A nanobody against the sulfur oxidation protein SoxY

The target is SoxY, a sulfur oxidation protein from Methylocystaceae, and the sequence used may be one domain of it. SoxY proteins take part in the bacterial oxidation of reduced sulfur compounds. The binder is a nanobody of 124 residues, and both chains are numbered sequentially, so the numbers follow no antibody scheme.

Target sequence: MTAVSRRSALGIGAGALALVTVKPAAAQFVRKDGAATLEAIRAFTGGKEAAPGKIVMDIPPLVENGNSAPLKLDVPGLGDGVFVRRIGVFNEKNPLPETVTLHLGPRTAPRVQTRIRLADSQTITAIAELSDGTFHSATADVIVTLAACVEG

Starting nanobody: QVQLQESGGGLVQPGGSLRLSCAASGRIISKYNMGWFRQAPGKGREFVASIRVRLDRTDYTDSVKGRFTISRDNAKNTMYLQMNNLKPEDTATYYCARARQTGISFYASDYDHWGQGTQVTVSS

The structures were modelled and the rankings computed; the binding effects described here are plausible, but they remain predictions that no experiment has tested.

In its modelled pose, the starting nanobody met SoxY mainly through CDR2 and CDR3. In CDR2, binder Arg52 formed a salt bridge with target Glu92 and a hydrogen bond to Thr123, Arg54 reached the backbone of Pro61, and Leu55 lay against Ser121, Gln122 and Asp141. Binder Arg57 bonded to the backbone of Ser121 but sat near Lys93, which has the same charge. In CDR3, Thr102 held the backbone of Asp141, Phe106 touched Leu38, Tyr107 lay against Glu49, and Ser109 bonded to Glu49. Binder Asn33, in CDR1, bonded to Asp141.

The first mutant combined A99L and T102G, both in CDR3. It ranked better than the starting design and became the incumbent. Residue 99 had no steady target contact before or after. Thr102 lost its side-chain bond to the backbone of target Asp141, while the new glycine bonded through its own backbone to Thr139. Phe106 also let go of Leu38, so the contacts do not clearly explain the gain, and the two substitutions cannot be judged separately.

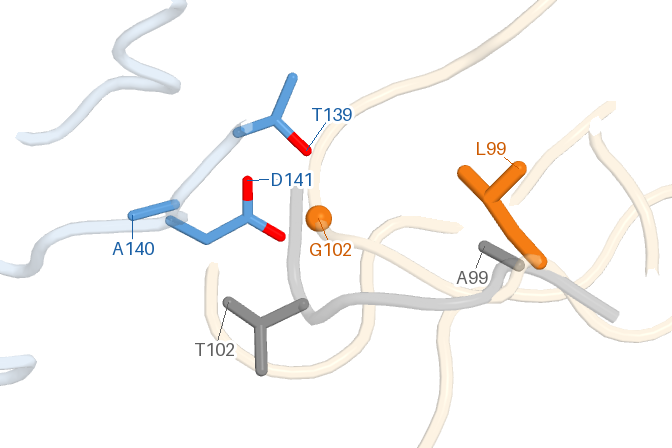
Close-up of T102G and A99L in the nanobody, old side chains gray and new ones orange, with target residues Thr139, Ala140 and Asp141 in blue. Throughout, dashed lines are the polar contacts of just the one model drawn; a bond that most other predictions lack is treated as absent in the text.

Next came G102Q, at the same CDR3 position. The predicted effect was positive, and this mutant replaced the incumbent. Gln102 kept the backbone bond to target Thr139, and its side chain added a hydrogen bond to the backbone of Asp141 and contact with Ala140. Glutamine probably helped because it offers a polar group that glycine lacks.

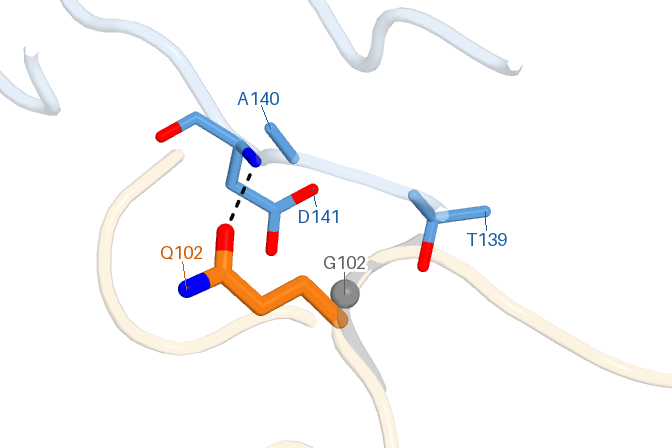
Close-up of G102Q beside target residues Thr139, Ala140 and Asp141.

Another mutant paired R54G in CDR2 with Y107F in CDR3. It ranked far worse, and the incumbent stayed. Arg54 had bonded to the backbone of target Pro61 and lain against that residue, whereas Tyr107 had rested on Glu49. No reliable placement was predicted for the mutant. Glycine has no side chain with which to replace the arginine's contacts, a likely part of the loss, but the pairing leaves the share of Y107F unknown.

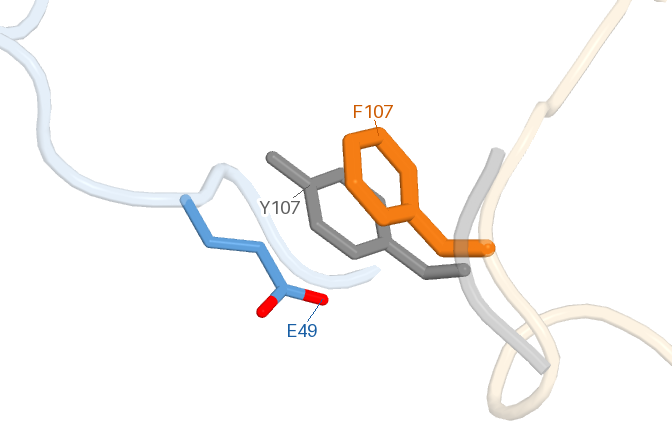
Close-up of Y107F, with the mutant laid onto the earlier design's pose, near target residue Glu49.

Q102N was then tried alone. This mutant ranked far worse and was not carried forward. Gln102 had used its side chain to bond to the backbone of target Asp141, and the model could not settle on a pose with asparagine there. Asparagine carries the same kind of polar group on a shorter side chain, so reach may be what was missing.

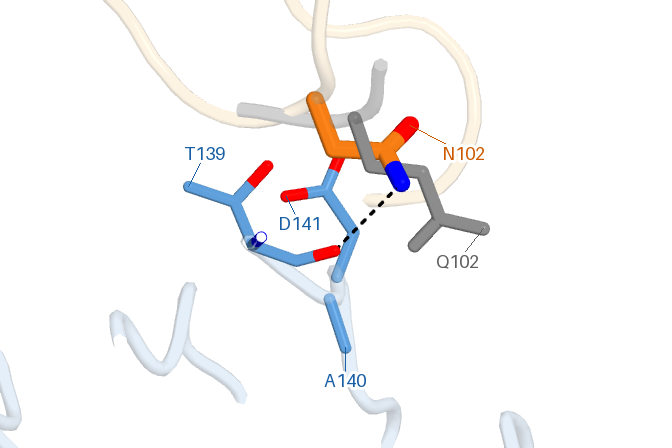
Close-up of Q102N beside target residues Thr139, Ala140 and Asp141.

R54L and Q102L were made together. The predicted effect was strongly negative, leaving the incumbent in place. Both original side chains had bonded to target backbone, Arg54 at Pro61 and Gln102 at Asp141. Leucine cannot form such side-chain hydrogen bonds, which probably hurt, though the mutant had no dependable pose and the two losses cannot be separated.

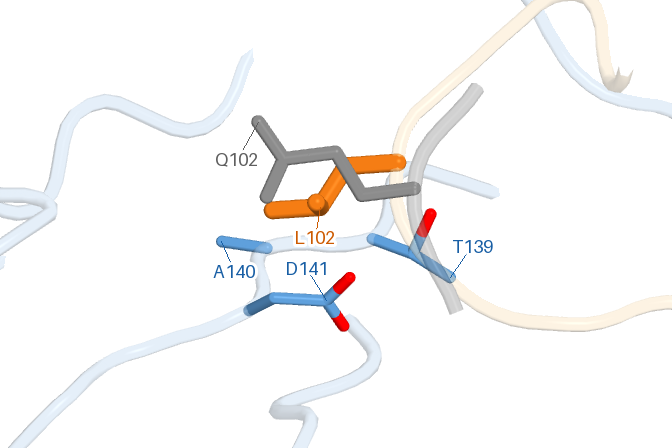
Close-up of Q102L, with the mutant laid onto the earlier design's pose, near target residues Thr139, Ala140 and Asp141.

The substitution L55H changed the middle of CDR2. It ranked far worse, so Leu55 was kept. That leucine had lain against target Ser121, Gln122 and Asp141; with histidine, the predicted placement was too uncertain to read. A likely reason is that histidine is more polar and gives up some of the leucine's greasy contact.

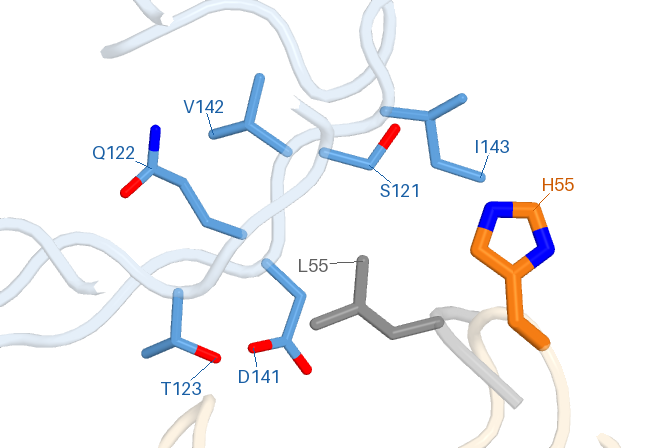
Close-up of L55H, with the mutant laid onto the earlier design's pose, near target residues Ser121, Gln122, Thr123, Asp141, Val142 and Ile143.

In CDR3, Q101L followed. This mutant also ranked far worse, and the incumbent held. Gln101 had touched only target Pro52, and the mutant gave no trustworthy pose. So modest a contact does not explain so large a drop.

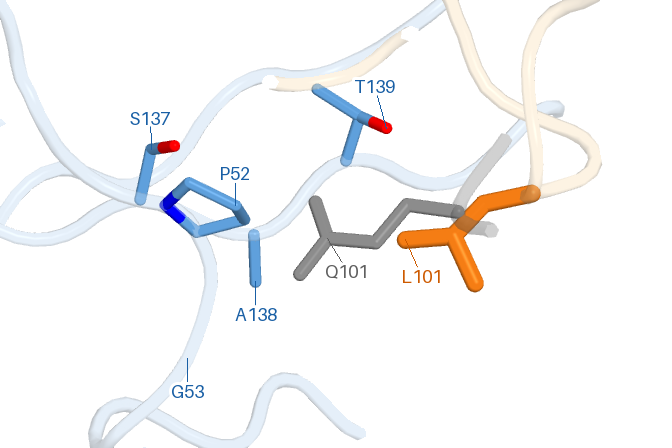
Close-up of Q101L near target residues Pro52, Gly53, Ser137, Ala138 and Thr139.

L55T returned to CDR2. The predicted effect was strongly negative, and the substitution was dropped. The leucine's contacts with target Ser121, Gln122 and Asp141 were again the ones at stake, and again no confident arrangement emerged. Threonine is smaller and more polar, so it probably filled this spot less well.

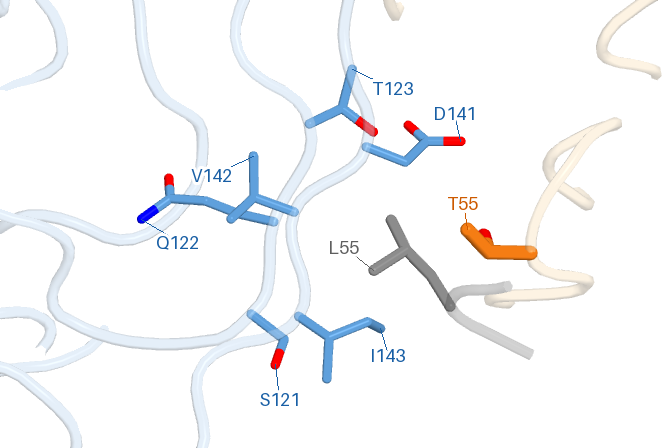
Close-up of L55T near target residues Ser121, Gln122, Thr123, Asp141, Val142 and Ile143.

D110W changed a residue near the end of CDR3. It ranked far worse than the incumbent, which remained. Asp110 had sat against target Pro52 and close to Glu49, an unfavorable pairing of like charges. Tryptophan removed that charge, but the model found no convincing pose for it, perhaps because so large a side chain was hard to accommodate.

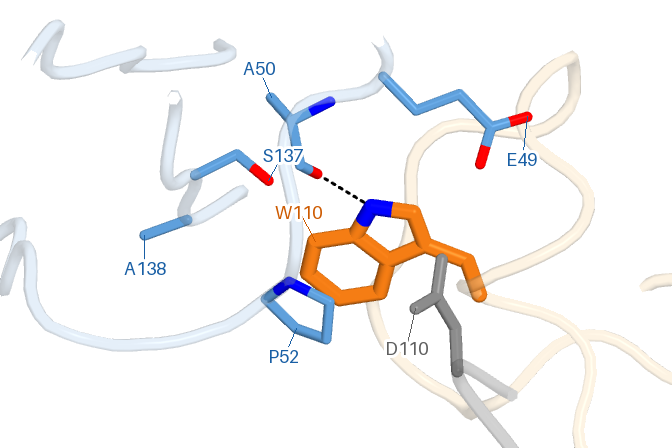
Close-up of D110W near target residues Glu49, Ala50, Pro52, Ser137 and Ala138.

D110N was tested at the same position. This mutant ranked better and became the new incumbent. Asn110 kept its contact with target Pro52 and gained a side-chain hydrogen bond to the backbone of Ala50. Losing the negative charge beside Glu49 probably helped. The whole pose also shifted: Leu55 gained Thr123 but let go of Ser121, and Asn33 lost its bond to Asp141.

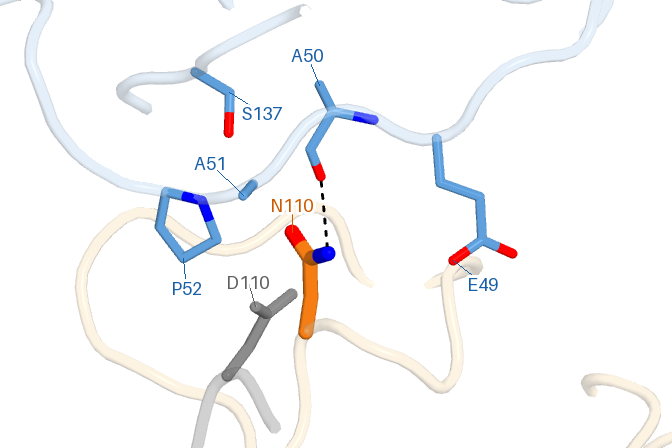
Close-up of D110N near target residues Glu49, Ala50, Ala51, Pro52 and Ser137.

With R52H, the change was in CDR2. The mutant ranked worse, and the incumbent was retained. Arg52 had formed a salt bridge with target Glu92 and a hydrogen bond to Thr123; His52 made only slight contact with Thr123. Arg57 moved to take up contacts with both residues, evidently without full compensation. Histidine is shorter and usually less charged than arginine, a plausible reason for the loss.

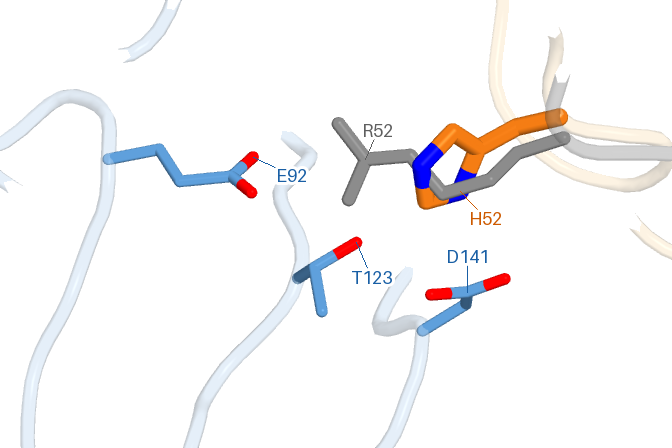
Close-up of R52H near target residues Glu92, Thr123 and Asp141.

Q101E put a negative charge in CDR3. It ranked about level with the incumbent and was not adopted. Residue 101 grazed target Pro52 both before and after, which fits the lack of change. Elsewhere, binder Asp59 came close to Glu92, a pairing of like charges.

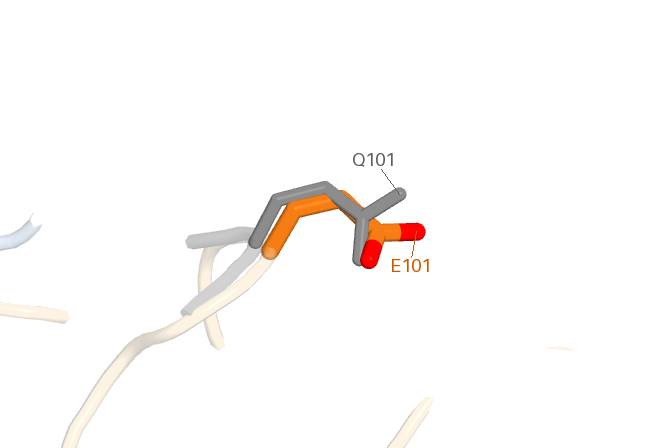
Close-up of Q101E, where no target residue is close enough to be drawn.

The next mutant joined R57W in CDR2 to G103A in CDR3. The predicted effect was strongly negative, and neither substitution was kept. Trp57 lay against target Ser121 and Gln122, and Ala103 touched Pro52, yet Leu55 lost Thr123 and Asp141, and Gln102 lost a backbone hydrogen bond to Ser137. The new side chains may have disturbed their neighbors, but the pair does not show which one did so.

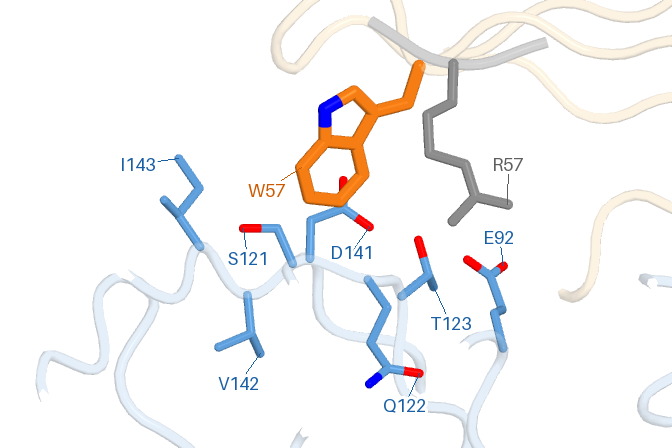
Close-up of R57W near target residues Glu92, Ser121, Gln122, Thr123, Asp141, Val142 and Ile143.

S105K and F106Y, adjacent in CDR3, were introduced together. This mutant ranked better and took over as the incumbent. Ser105 had made no steady contact, whereas Lys105 formed a salt bridge with target Glu92, as suits their opposite charges. Tyr106 kept Leu38, gave up Ile41 and gained a side-chain hydrogen bond to the backbone of Gly34. Arg52 exchanged its salt bridge with Glu92 for one with Asp141. The gain belongs to the pair.

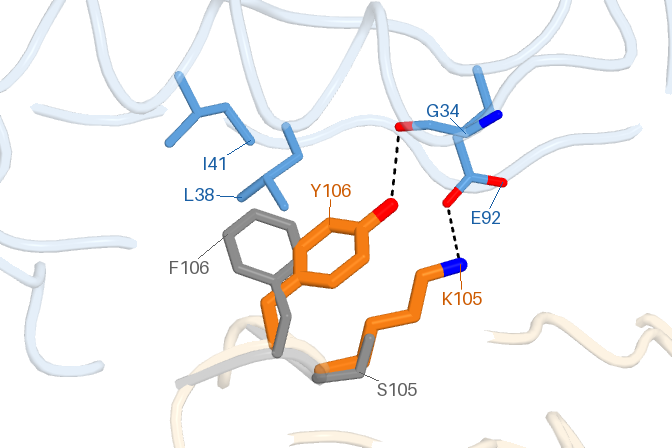
Close-up of F106Y and S105K near target residues Gly34, Leu38, Ile41 and Glu92.

I104K and N110I were paired, again in CDR3. The result ranked far worse, and the incumbent stood. Ile104 had lain against target Thr125, Ile127 and Ser137, while Asn110 had held the backbone of Ala50. The mutant had no pose worth interpreting. Each substitution swapped polar for nonpolar character or the reverse, a probable mismatch, but their effects cannot be divided.

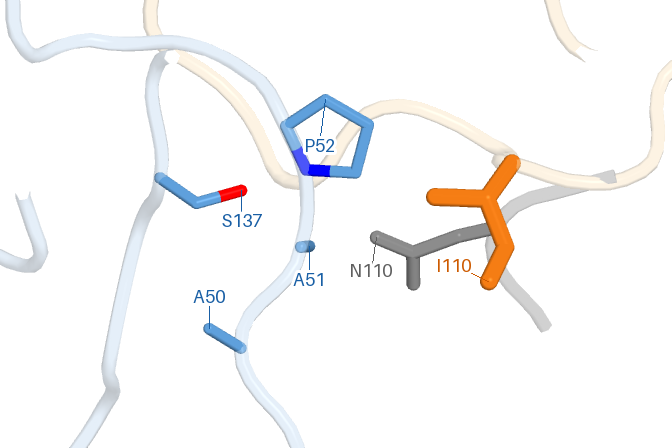
Close-up of N110I, with the mutant laid onto the earlier design's pose, near target residues Ala50, Ala51, Pro52 and Ser137.

L55Y placed an aromatic residue in CDR2. It ranked worse, and the leucine stayed. Leu55 had touched target Ser121, Gln122, Thr123 and Asp141; Tyr55 touched Ile143 instead. Arg57 gained a salt bridge with Glu92, but Arg52 lost its contact with Thr123. The bulkier tyrosine probably could not sit where the leucine had.

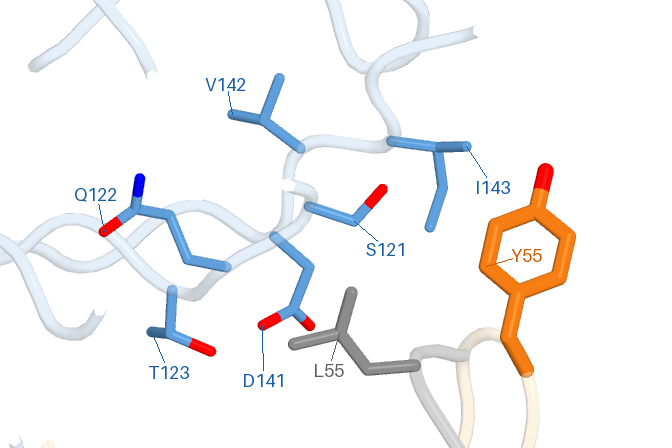
Close-up of L55Y near target residues Ser121, Gln122, Thr123, Asp141, Val142 and Ile143.

R54M in CDR2 was combined with G103E in CDR3. The predicted effect was strongly negative, so the incumbent was unchanged. Arg54 had bonded to the backbone of target Pro61 and Asp141 and lain against Pro61 and Ile143; Met54 only brushed Asp141. Methionine lacks the arginine's charge and hydrogen-bonding ability, which likely contributed. Glu103 did rest on Pro52, but its own effect is unknown.

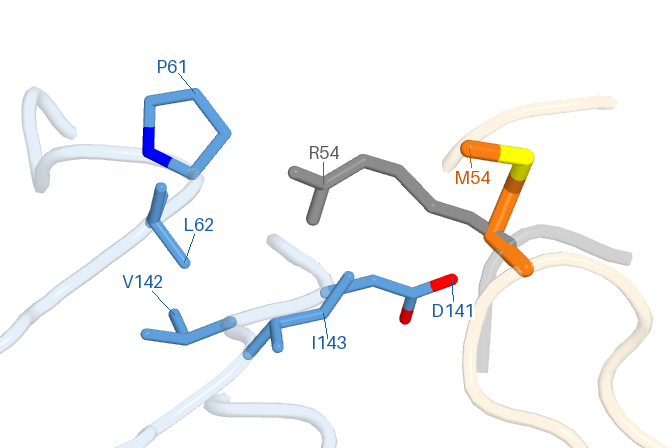
Close-up of R54M near target residues Pro61, Leu62, Asp141, Val142 and Ile143.

D59S in CDR2 and S109R in CDR3 formed another pair. The mutant ranked about the same as the incumbent and was not carried forward. Asp59 had made only a slight contact with target Gly34, and Ser59 made none that lasted. Ser109 had bonded to Glu49, which Arg109 merely grazed, and Tyr107 lost Ala50. The contacts do not explain why these losses cost so little.

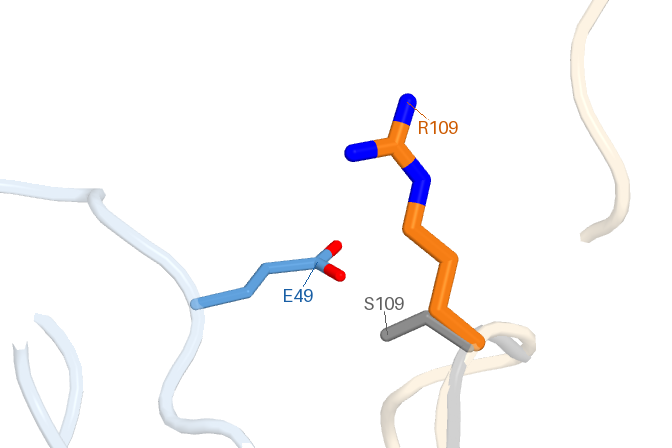
Close-up of S109R near target residue Glu49.

The best design overall was therefore the mutant that brought in S105K and F106Y, which also carried A99L, T102Q and D110N relative to the start. It ranked far better than the starting nanobody, and its interface was predicted with confidence.

Final nanobody: QVQLQESGGGLVQPGGSLRLSCAASGRIISKYNMGWFRQAPGKGREFVASIRVRLDRTDYTDSVKGRFTISRDNAKNTMYLQMNNLKPEDTATYYCARLRQQGIKYYASNYDHWGQGTQVTVSS

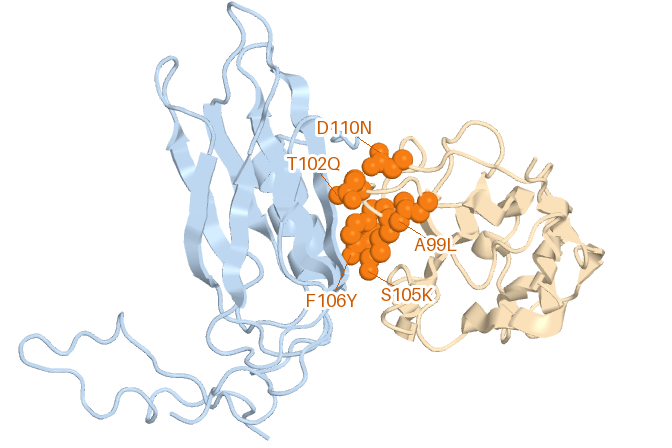
The whole final complex, with SoxY in pale blue, the nanobody in pale orange, and the side chains that differ from the start as orange spheres.

For this face of SoxY, the predictions favor a CDR2 built on arginine and leucine. Position 52 wants a positive charge near target Glu92 and Asp141; histidine ranked worse. Position 54 appears to want arginine, which reaches the backbone of Pro61, although glycine, leucine and methionine were each tried only alongside another substitution. Position 55 wants a nonpolar side chain of leucine's size, since histidine, threonine and tyrosine all lost ground.

In CDR3, position 102 favors glutamine, whose side chain reached target backbone; glycine ranked lower and asparagine far lower. Position 110 favors asparagine, small, polar and uncharged, over aspartate beside Glu49 or the much larger tryptophan. Lysine at 105, facing Glu92, and tyrosine at 106, touching Gly34 and Leu38, are favored as a pair. Isoleucine at 104 sits among Thr125, Ile127 and Ser137 and is best left nonpolar, though its replacement by lysine was never tested alone.

The predictions also advise against leucine at 101, where glutamate made little difference, and suggest caution in changing Arg57 or Gly103, whose substitutions came only in losing pairs. Above all, they favor keeping side chains that reach the target's backbone, and placing positive rather than negative charge near its acidic residues.